The target is a DUF4253 domain-containing protein from Kitasatospora, possibly a single domain of it.

Target sequence: MGYHGWWMLGVVPDGAAAAVRWPGRPAGAAASLAWWREHPGADRERLRVLFESWGHEEGEEEQLDETRWELLRMLEGRPEQERWAFGVRKAFPFHALAFALGPDGVERLPGWAGEFVWDAGQVRERLPEVEAVLGVTGAAREAAFGRAAEWLAGVGDGDGQVAELFEEPLRVLRAAARAGEGAMGVEMVF

Starting minibinder: GRRKFEVLVINNDGNLRAIYIDLEVDDDATRDEIKDLIKDAVRKILGLPEDDDSFHVHFRVID

Predicted complex (target, then binder):
């Protein structure tokens, strides 16, 4: 009866971003982040409702589902060094990362809610900012990892290797940059 | 009726593959019932034990 939310990232050909239809951020994304900024003390339950509202309208979700399938097929056969997947019981992995980073961090990440497709130019241009958001060190790292672990424990998945949520997306983007290729991320229920 | 599915299979390592499965499915089968049939088919295709739950599936009808 359970399901798993999977976040899957990988290197894709430079032409992938032009070849697929990506709807961009949903209309409510800016309002969602604004609300979050206005409620810095929002508890975990309020944030869960917010994060669950991060989908697109029905027609856009149907198109996005087609795009997710197209992008995931491009990952088939990629070497392990060029891809990553992370599964969470009854939740999406990106929500743990969102809880750790807050609204400013989420806004600075590619695409929306962990989902994106970038061509090689975008990877090269935008990777330094993703490094700044995810490459936390010292006390900031301890705090961010603690928040991610807290979120995962709350959905019953407390054994998770939270370091992966910060480190593996950077590893994949760096691999794409080195190869002069694009990158993608999607979340899907299994 | 006879239905065709495109199936994404992901294991605990995060290895992903897409396969096509053709199954006889009751017209009133629920999505959970279809998912169970698909998982049985995946086990046979991959040579896994009948009760192997070390993988997950996402599927869609394509016929």
């Amino acid at each position: 009866m359970g399901y798993h939310g999977w976040w899957m990232l990988g290197v894709v050909p430079d032409g992938a971003a032009a070849a697929v239809r990506w709807p961009g951020r949903p209309a409510g994304a800016a309002a969602s982040l604004a609300w979050w900024r206005e409620h810095p003390g929002a508890d975990r339950e309020r944030l869960r409702v917010l994060f669950e509202s991060w989908g697109h309208e029905e027609g856009e979700e149907e198109q996005l589902d087609e795009t997710r399938w197209e992008l995931l097929r491009m990952l088939e056969g990629r070497p392990e060094q060029e891809r990553w997947a992370f599964g969470v019981r009854k939740a999406f992995p990106f929500h743990a990362l969102a809880f750790a980073l807050g609204p400013d961090g989420v806004e600075r990440l590619p695409g929306w809610a962990g989902e994106f497709v970038w061509d090689a130019g975008q990877v090269r241009e935008r990777l330094p900012e993703v490094e700044a958001v995810l490459g936390v060190t010292g006390a900031a790292r301890e705090a961010a990892f603690g928040r991610a672990a807290e979120w995962l424990a709350g959905v019953g998945d407390g054994d998770g290797q939270v370091a992966e949520l910060f480190e593996e997306p950077l590893r994949v983007l760096r691999a794409a940059a080195r190869a002069g290729e694009g990158a993608m991320g999607v979340e899907m229920v299994f | 009726g006879r239905r065709k599915f495109e199936v994404l299979v992901i294991n605990n390592d995060g290895n992903l593959r897409a396969i096509y499965i053709d199954l006889e499915v009751d017209d009133d089968a629920t999505r959970d019932e279809i998912k169970d049939l698909i998982k049985d088919a995946v086990r046979k295709i991959l040579g896994l034990p009948e009760d192997d739950d070390s993988f997950h599936v996402h599927f869609r009808v394509i016929d």

All structures and outcomes here are computed predictions, and none has been tested experimentally.

## Candidate 1: H56Q+R60Q

The starting design is the first baseline. Its His56 rests against target His4, Trp6 and Phe190, while its Arg60 forms a salt bridge with target Glu66, lies along Trp69 and sits near the like-charged Arg73.

The candidate ranks far lower and has no reliable placement on the target. Losing the salt bridge may matter in this background, but the substitutions cannot be separated.

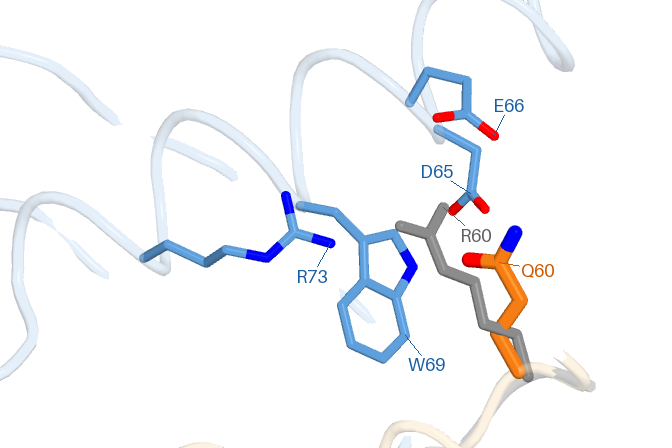
R60Q, overlaid on the earlier pose near target Glu66, Trp69 and Arg73, with the old side chain gray, the new one orange and target residues blue. In every panel, a dashed line is a polar contact in that particular model; the text counts only contacts that most of the models share.

## Candidate 2: L8I+I10W

On the binder's first strand, Leu8 contacts target Trp69, Met188 and Phe190, and Ile10 contacts Trp6, Met8 and Phe190.

The pair is predicted to weaken binding, and the pose becomes uncertain. Both positions stay hydrophobic, so shape is the likelier problem: tryptophan may be too bulky, or isoleucine's branching may fit poorly.

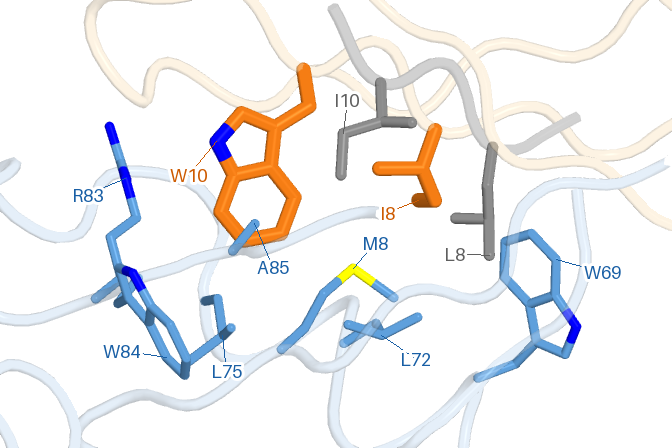
L8I+I10W with target Met8, Trp69, Leu72 and Ala85.

## Candidate 3: L16V+H56Y

Binder Leu16, on the second strand, touches target Leu72. His56, on the third, meets His4, Trp6 and Phe190.

The ranking is about the same, and the baseline stays. Val16 meets target Leu75 instead, and Tyr56 keeps Trp6 and Phe190 but not His4. Binder Leu8 gains target Arg73 and loses Met188 and Phe190, Ile10 loses Trp6, and the Asp13 backbone hydrogen-bonds to Arg83. Gains and losses may cancel.

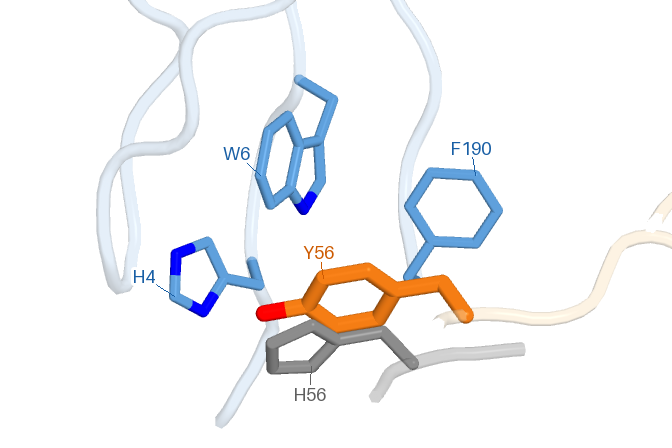
H56Y with target His4, Trp6 and Phe190.

## Candidate 4: I10L+R60M

Binder Ile10 sits among target Trp6, Met8 and Phe190, and Arg60 pairs with Glu66 beside Trp69.

By the score, this candidate is far inferior, with no dependable pose. Methionine cannot form the salt bridge and leucine reshapes a hydrophobic contact, so either could contribute.

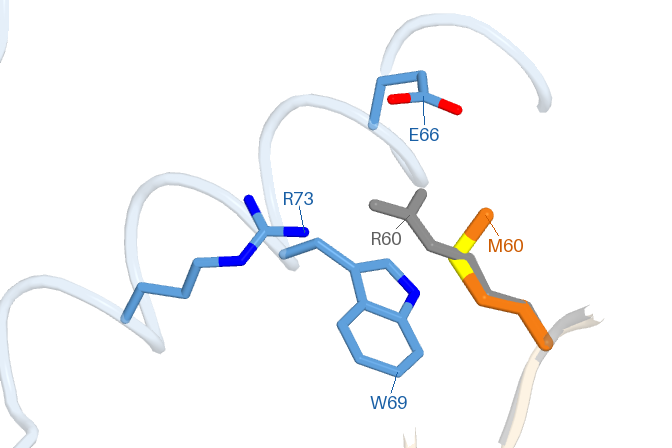
R60M, overlaid on the earlier pose, with target Glu66, Trp69 and Arg73.

## Candidate 5: I10M+N12I+V57I+R60L

Binder Ile10 and Arg60 change again, along with loop residue Asn12, which grazes target Trp6, and Val57, which grazes Phe190.

The model predicts much weaker binding and cannot place the binder with confidence. The cause is unresolved, though adding hydrophobic side chains is evidently not enough.

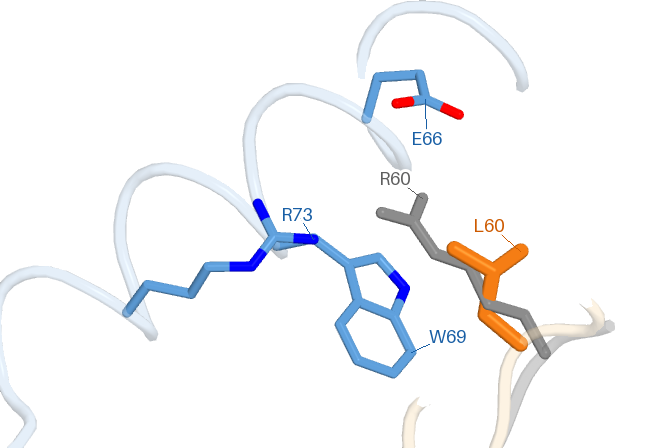
R60L, overlaid on the earlier pose, with target Glu66, Trp69 and Arg73.

## Candidate 6: N15M+V57I+H58I+R60H

Binder Asn15 hydrogen-bonds to target Arg83. His58 contacts Trp69, Met188 and Phe190 and bonds to the Val189 backbone. Val57 lightly touches Phe190, and Arg60 pairs with Glu66.

This set ranks lower, without a trustworthy pose. Neither methionine nor isoleucine can make the old side-chain hydrogen bonds, but no single substitution can be blamed.

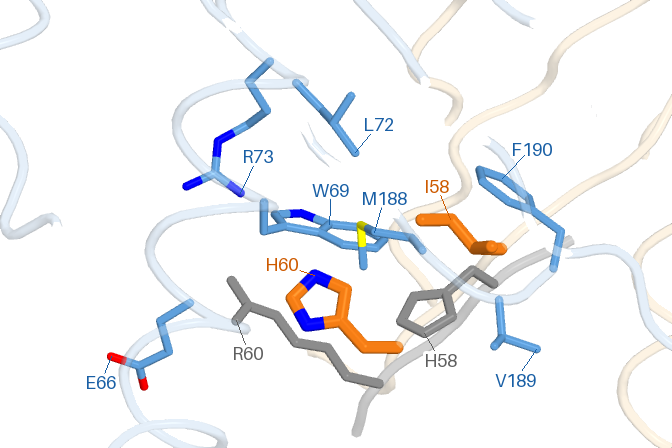
H58I+R60H with target Glu66, Trp69, Val189 and Phe190.

## Candidate 7: H56Q

Binder His56, against target His4, Trp6 and Phe190, now changes alone.

Predicted binding is essentially unchanged, so the baseline stands. Gln56 keeps those neighbors and adds hydrogen bonds to His4 and Trp6, which may offset losing the ring. Candidate 1's drop therefore seems to involve R60Q, alone or in combination.

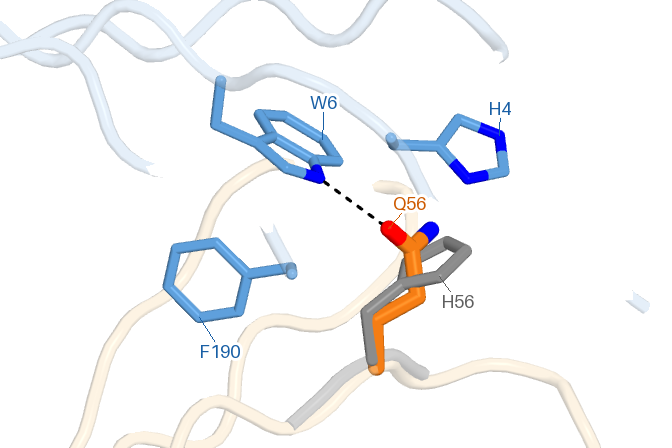
H56Q with target His4, Trp6 and Phe190.

## Candidate 8: E6K+N15D

Binder Glu6 lies against target Trp69 and forms a salt bridge with Arg73. Asn15 hydrogen-bonds to Arg83.

The result ranks far lower, and its placement is unreliable. Lys6 would put a positive charge beside target Arg73, a plausible cause, although N15D may also contribute.

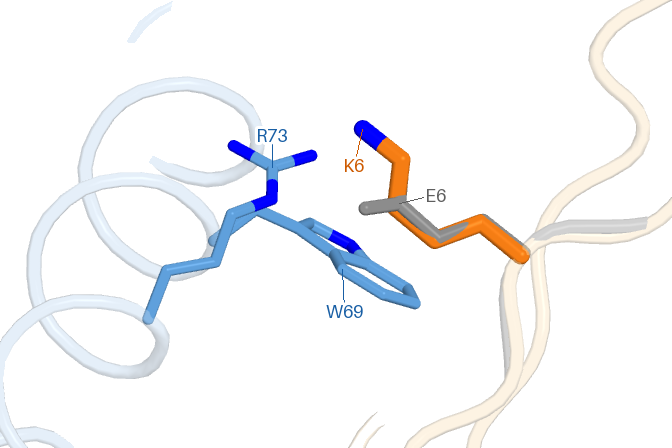
E6K, overlaid on the earlier pose, with target Trp69 and Arg73.

## Candidate 9: A18I+R60Q

Binder Ala18, on the second strand, only brushes target Glu76. Arg60 meets Glu66 and Trp69, close to Arg73.

This pair ranks far higher and becomes the baseline. Ile18 reaches target Arg73 and Glu76. Gln60 keeps Trp69, giving up both the salt bridge and the like-charge proximity, and binder Asn15 loses its bond to Arg83. Isoleucine probably fills space that alanine left open, which may make the salt bridge dispensable, but neither substitution is tested alone.

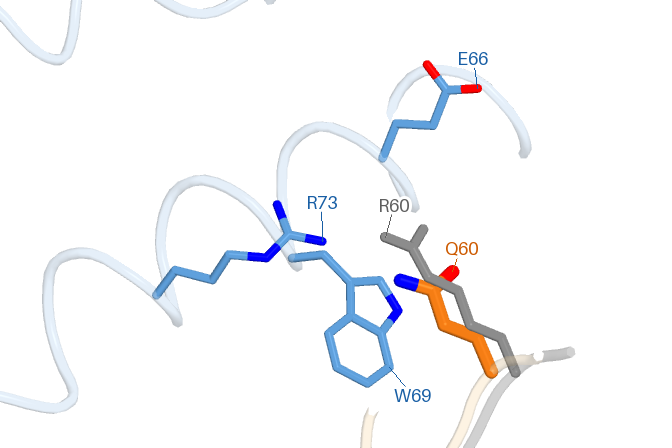
R60Q with target Glu66, Trp69 and Arg73.

## Candidate 10: I18K+Q60K

Binder Ile18 rests against target Arg73 and Glu76, and Gln60 against Trp69.

Binding is predicted to weaken sharply, and no pose is convincing. Both lysines would bring positive charge near target Arg73, and the snug isoleucine contact is probably lost too.

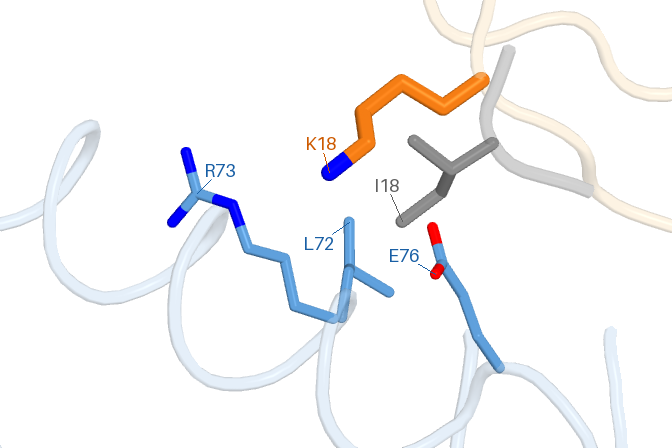
I18K with target Leu72, Arg73 and Glu76.

## Candidate 11: I19V+D28G+H56Q+H58A

Binder Ile19 and Asp28 have no consistent target contact. His56 meets target His4, Trp6 and Phe190, while His58 touches Trp69, Met188 and Phe190 and bonds to the Val189 backbone.

The candidate is superior by the score, and all four substitutions carry forward. Gln56 again hydrogen-bonds to His4 and Trp6, Ala58 touches only Phe190, and Val19 and Gly28 still make no lasting contact. A smaller residue at 58 may let the sheet settle against the target, though the credit cannot be assigned.

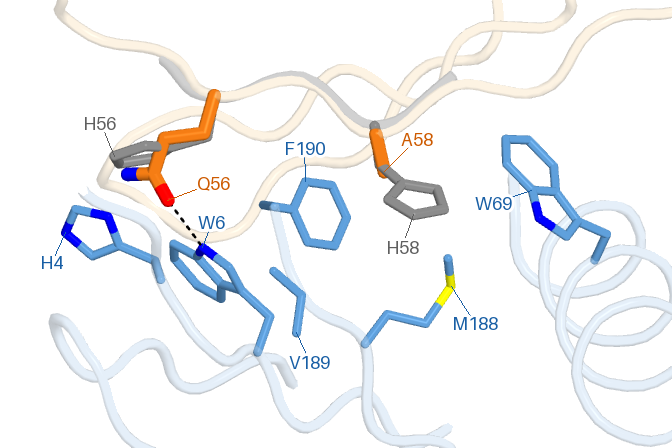
H56Q+H58A with target His4, Trp6, Trp69, Met188 and Phe190.

## Candidate 12: L8M+L16I

In the new baseline, binder Leu8 contacts target Trp69, Leu72, Met188 and Phe190. Leu16 just reaches Leu72, Glu76 and Arg83.

These substitutions rank lower. Binder Met8 keeps all its neighbors except Met188, and Ile16 shifts to the target's own Met8. The contacts do not clearly explain the decline.

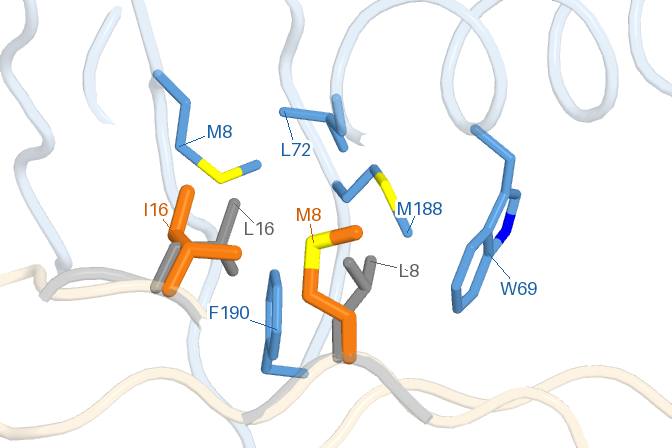
L8M+L16I with target Met8, Trp69, Leu72, Met188 and Phe190.

## Candidate 13: V7W+N15I+I18N+Q60N

Binder Val7 has no regular target contact, and Asn15 again bonds to target Arg83. Ile18 lies against Arg73 and Glu76, with a backbone hydrogen bond to Glu76. Gln60 touches Trp69.

Far inferior by the score, the candidate also lacks a credible pose. As in candidate 10, a polar residue replaces Ile18, consistent with a need for hydrophobic bulk there, though the other substitutions confound this.

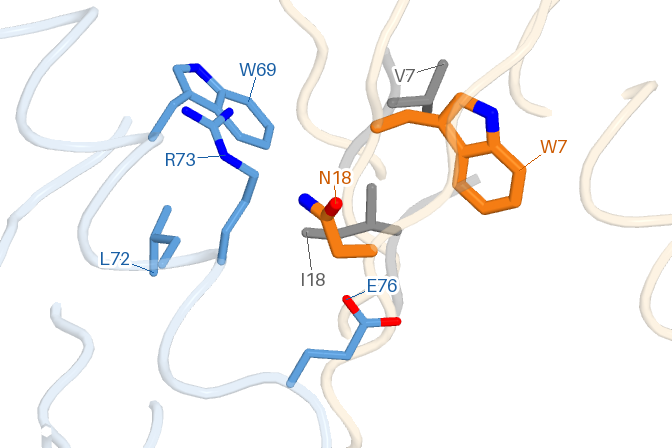
V7W+I18N with target Trp69, Leu72, Arg73 and Glu76.

## Candidate 14: N11D

Binder Asn11, on the first strand, makes only glancing contact with target Trp6.

The ranking holds level and the baseline is kept. Asp11 makes the same faint contact, suggesting that this position is too peripheral for the charge to matter.

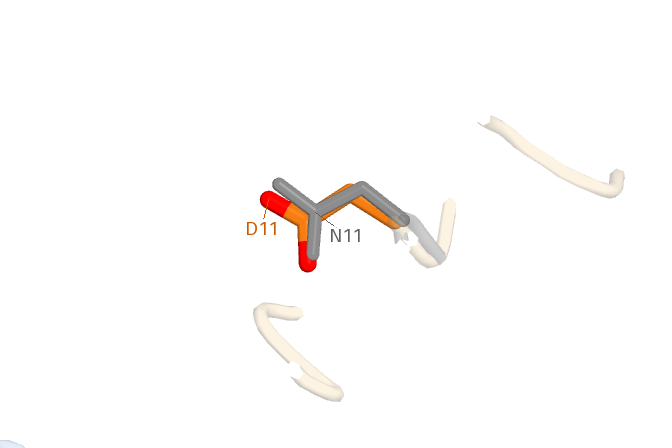
N11D, with no target residue close enough to be drawn.

## Candidate 15: L8A

Binder Leu8 sits among target Trp69, Leu72, Met188 and Phe190.

Alanine is predicted to strengthen binding and is carried forward. Ala8 keeps only Trp69 and Phe190, but binder Leu16 gains target Leu75 and Ile18 gains Leu72, while Gln56 loses its hydrogen bond to His4. Less bulk probably lets the neighboring strand settle onto the target helix, which would also fit the lower ranks of the candidates with isoleucine or methionine here.

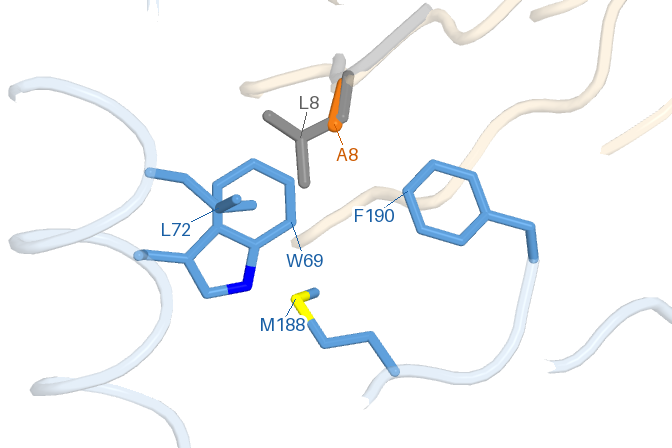
L8A with target Trp69, Leu72, Met188 and Phe190.

## Final design and target preferences

Candidate 15 is the best overall, ranking far higher than the start with a confidently predicted interface. It carries L8A+A18I+I19V+D28G+H56Q+H58A+R60Q.

Final sequence: GRRKFEVAVINNDGNLRIVYIDLEVDDGATRDEIKDLIKDAVRKILGLPEDDDSFQVAFQVID

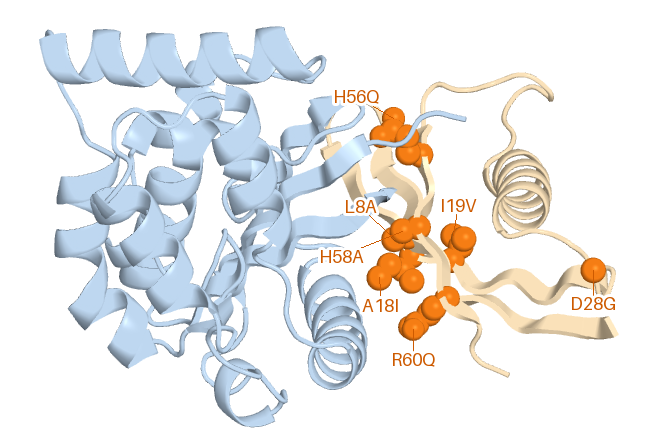
The final complex, with the target pale blue, the binder pale orange and side chains that differ from the start as orange spheres.

The predictions favor a binder sheet with small side chains facing target Trp69 and Phe190: alanine at 8 and, less certainly, at 58. Beside these, binder Ile10 covers target Trp6, Met8 and Phe190, while Leu16 and Ile18 meet the helical stretch around Leu72, Arg73 and Leu75. Every candidate replacing Ile10 or Ile18 ranks lower, though always with other substitutions present.

Polar residues complete the modelled interface. Binder Glu6 pairs with target Arg73, Asn15 bonds to Arg83, Gln56 to Trp6, and Lys35 to the Phe190 backbone. Position 56 also tolerates histidine or tyrosine, and Gln60 is favored against Trp69 only in designs that also have Ile18.

The predictions argue against adding positive charge near target Arg73, placing polar residues at binder position 18, and keeping a large side chain at position 8.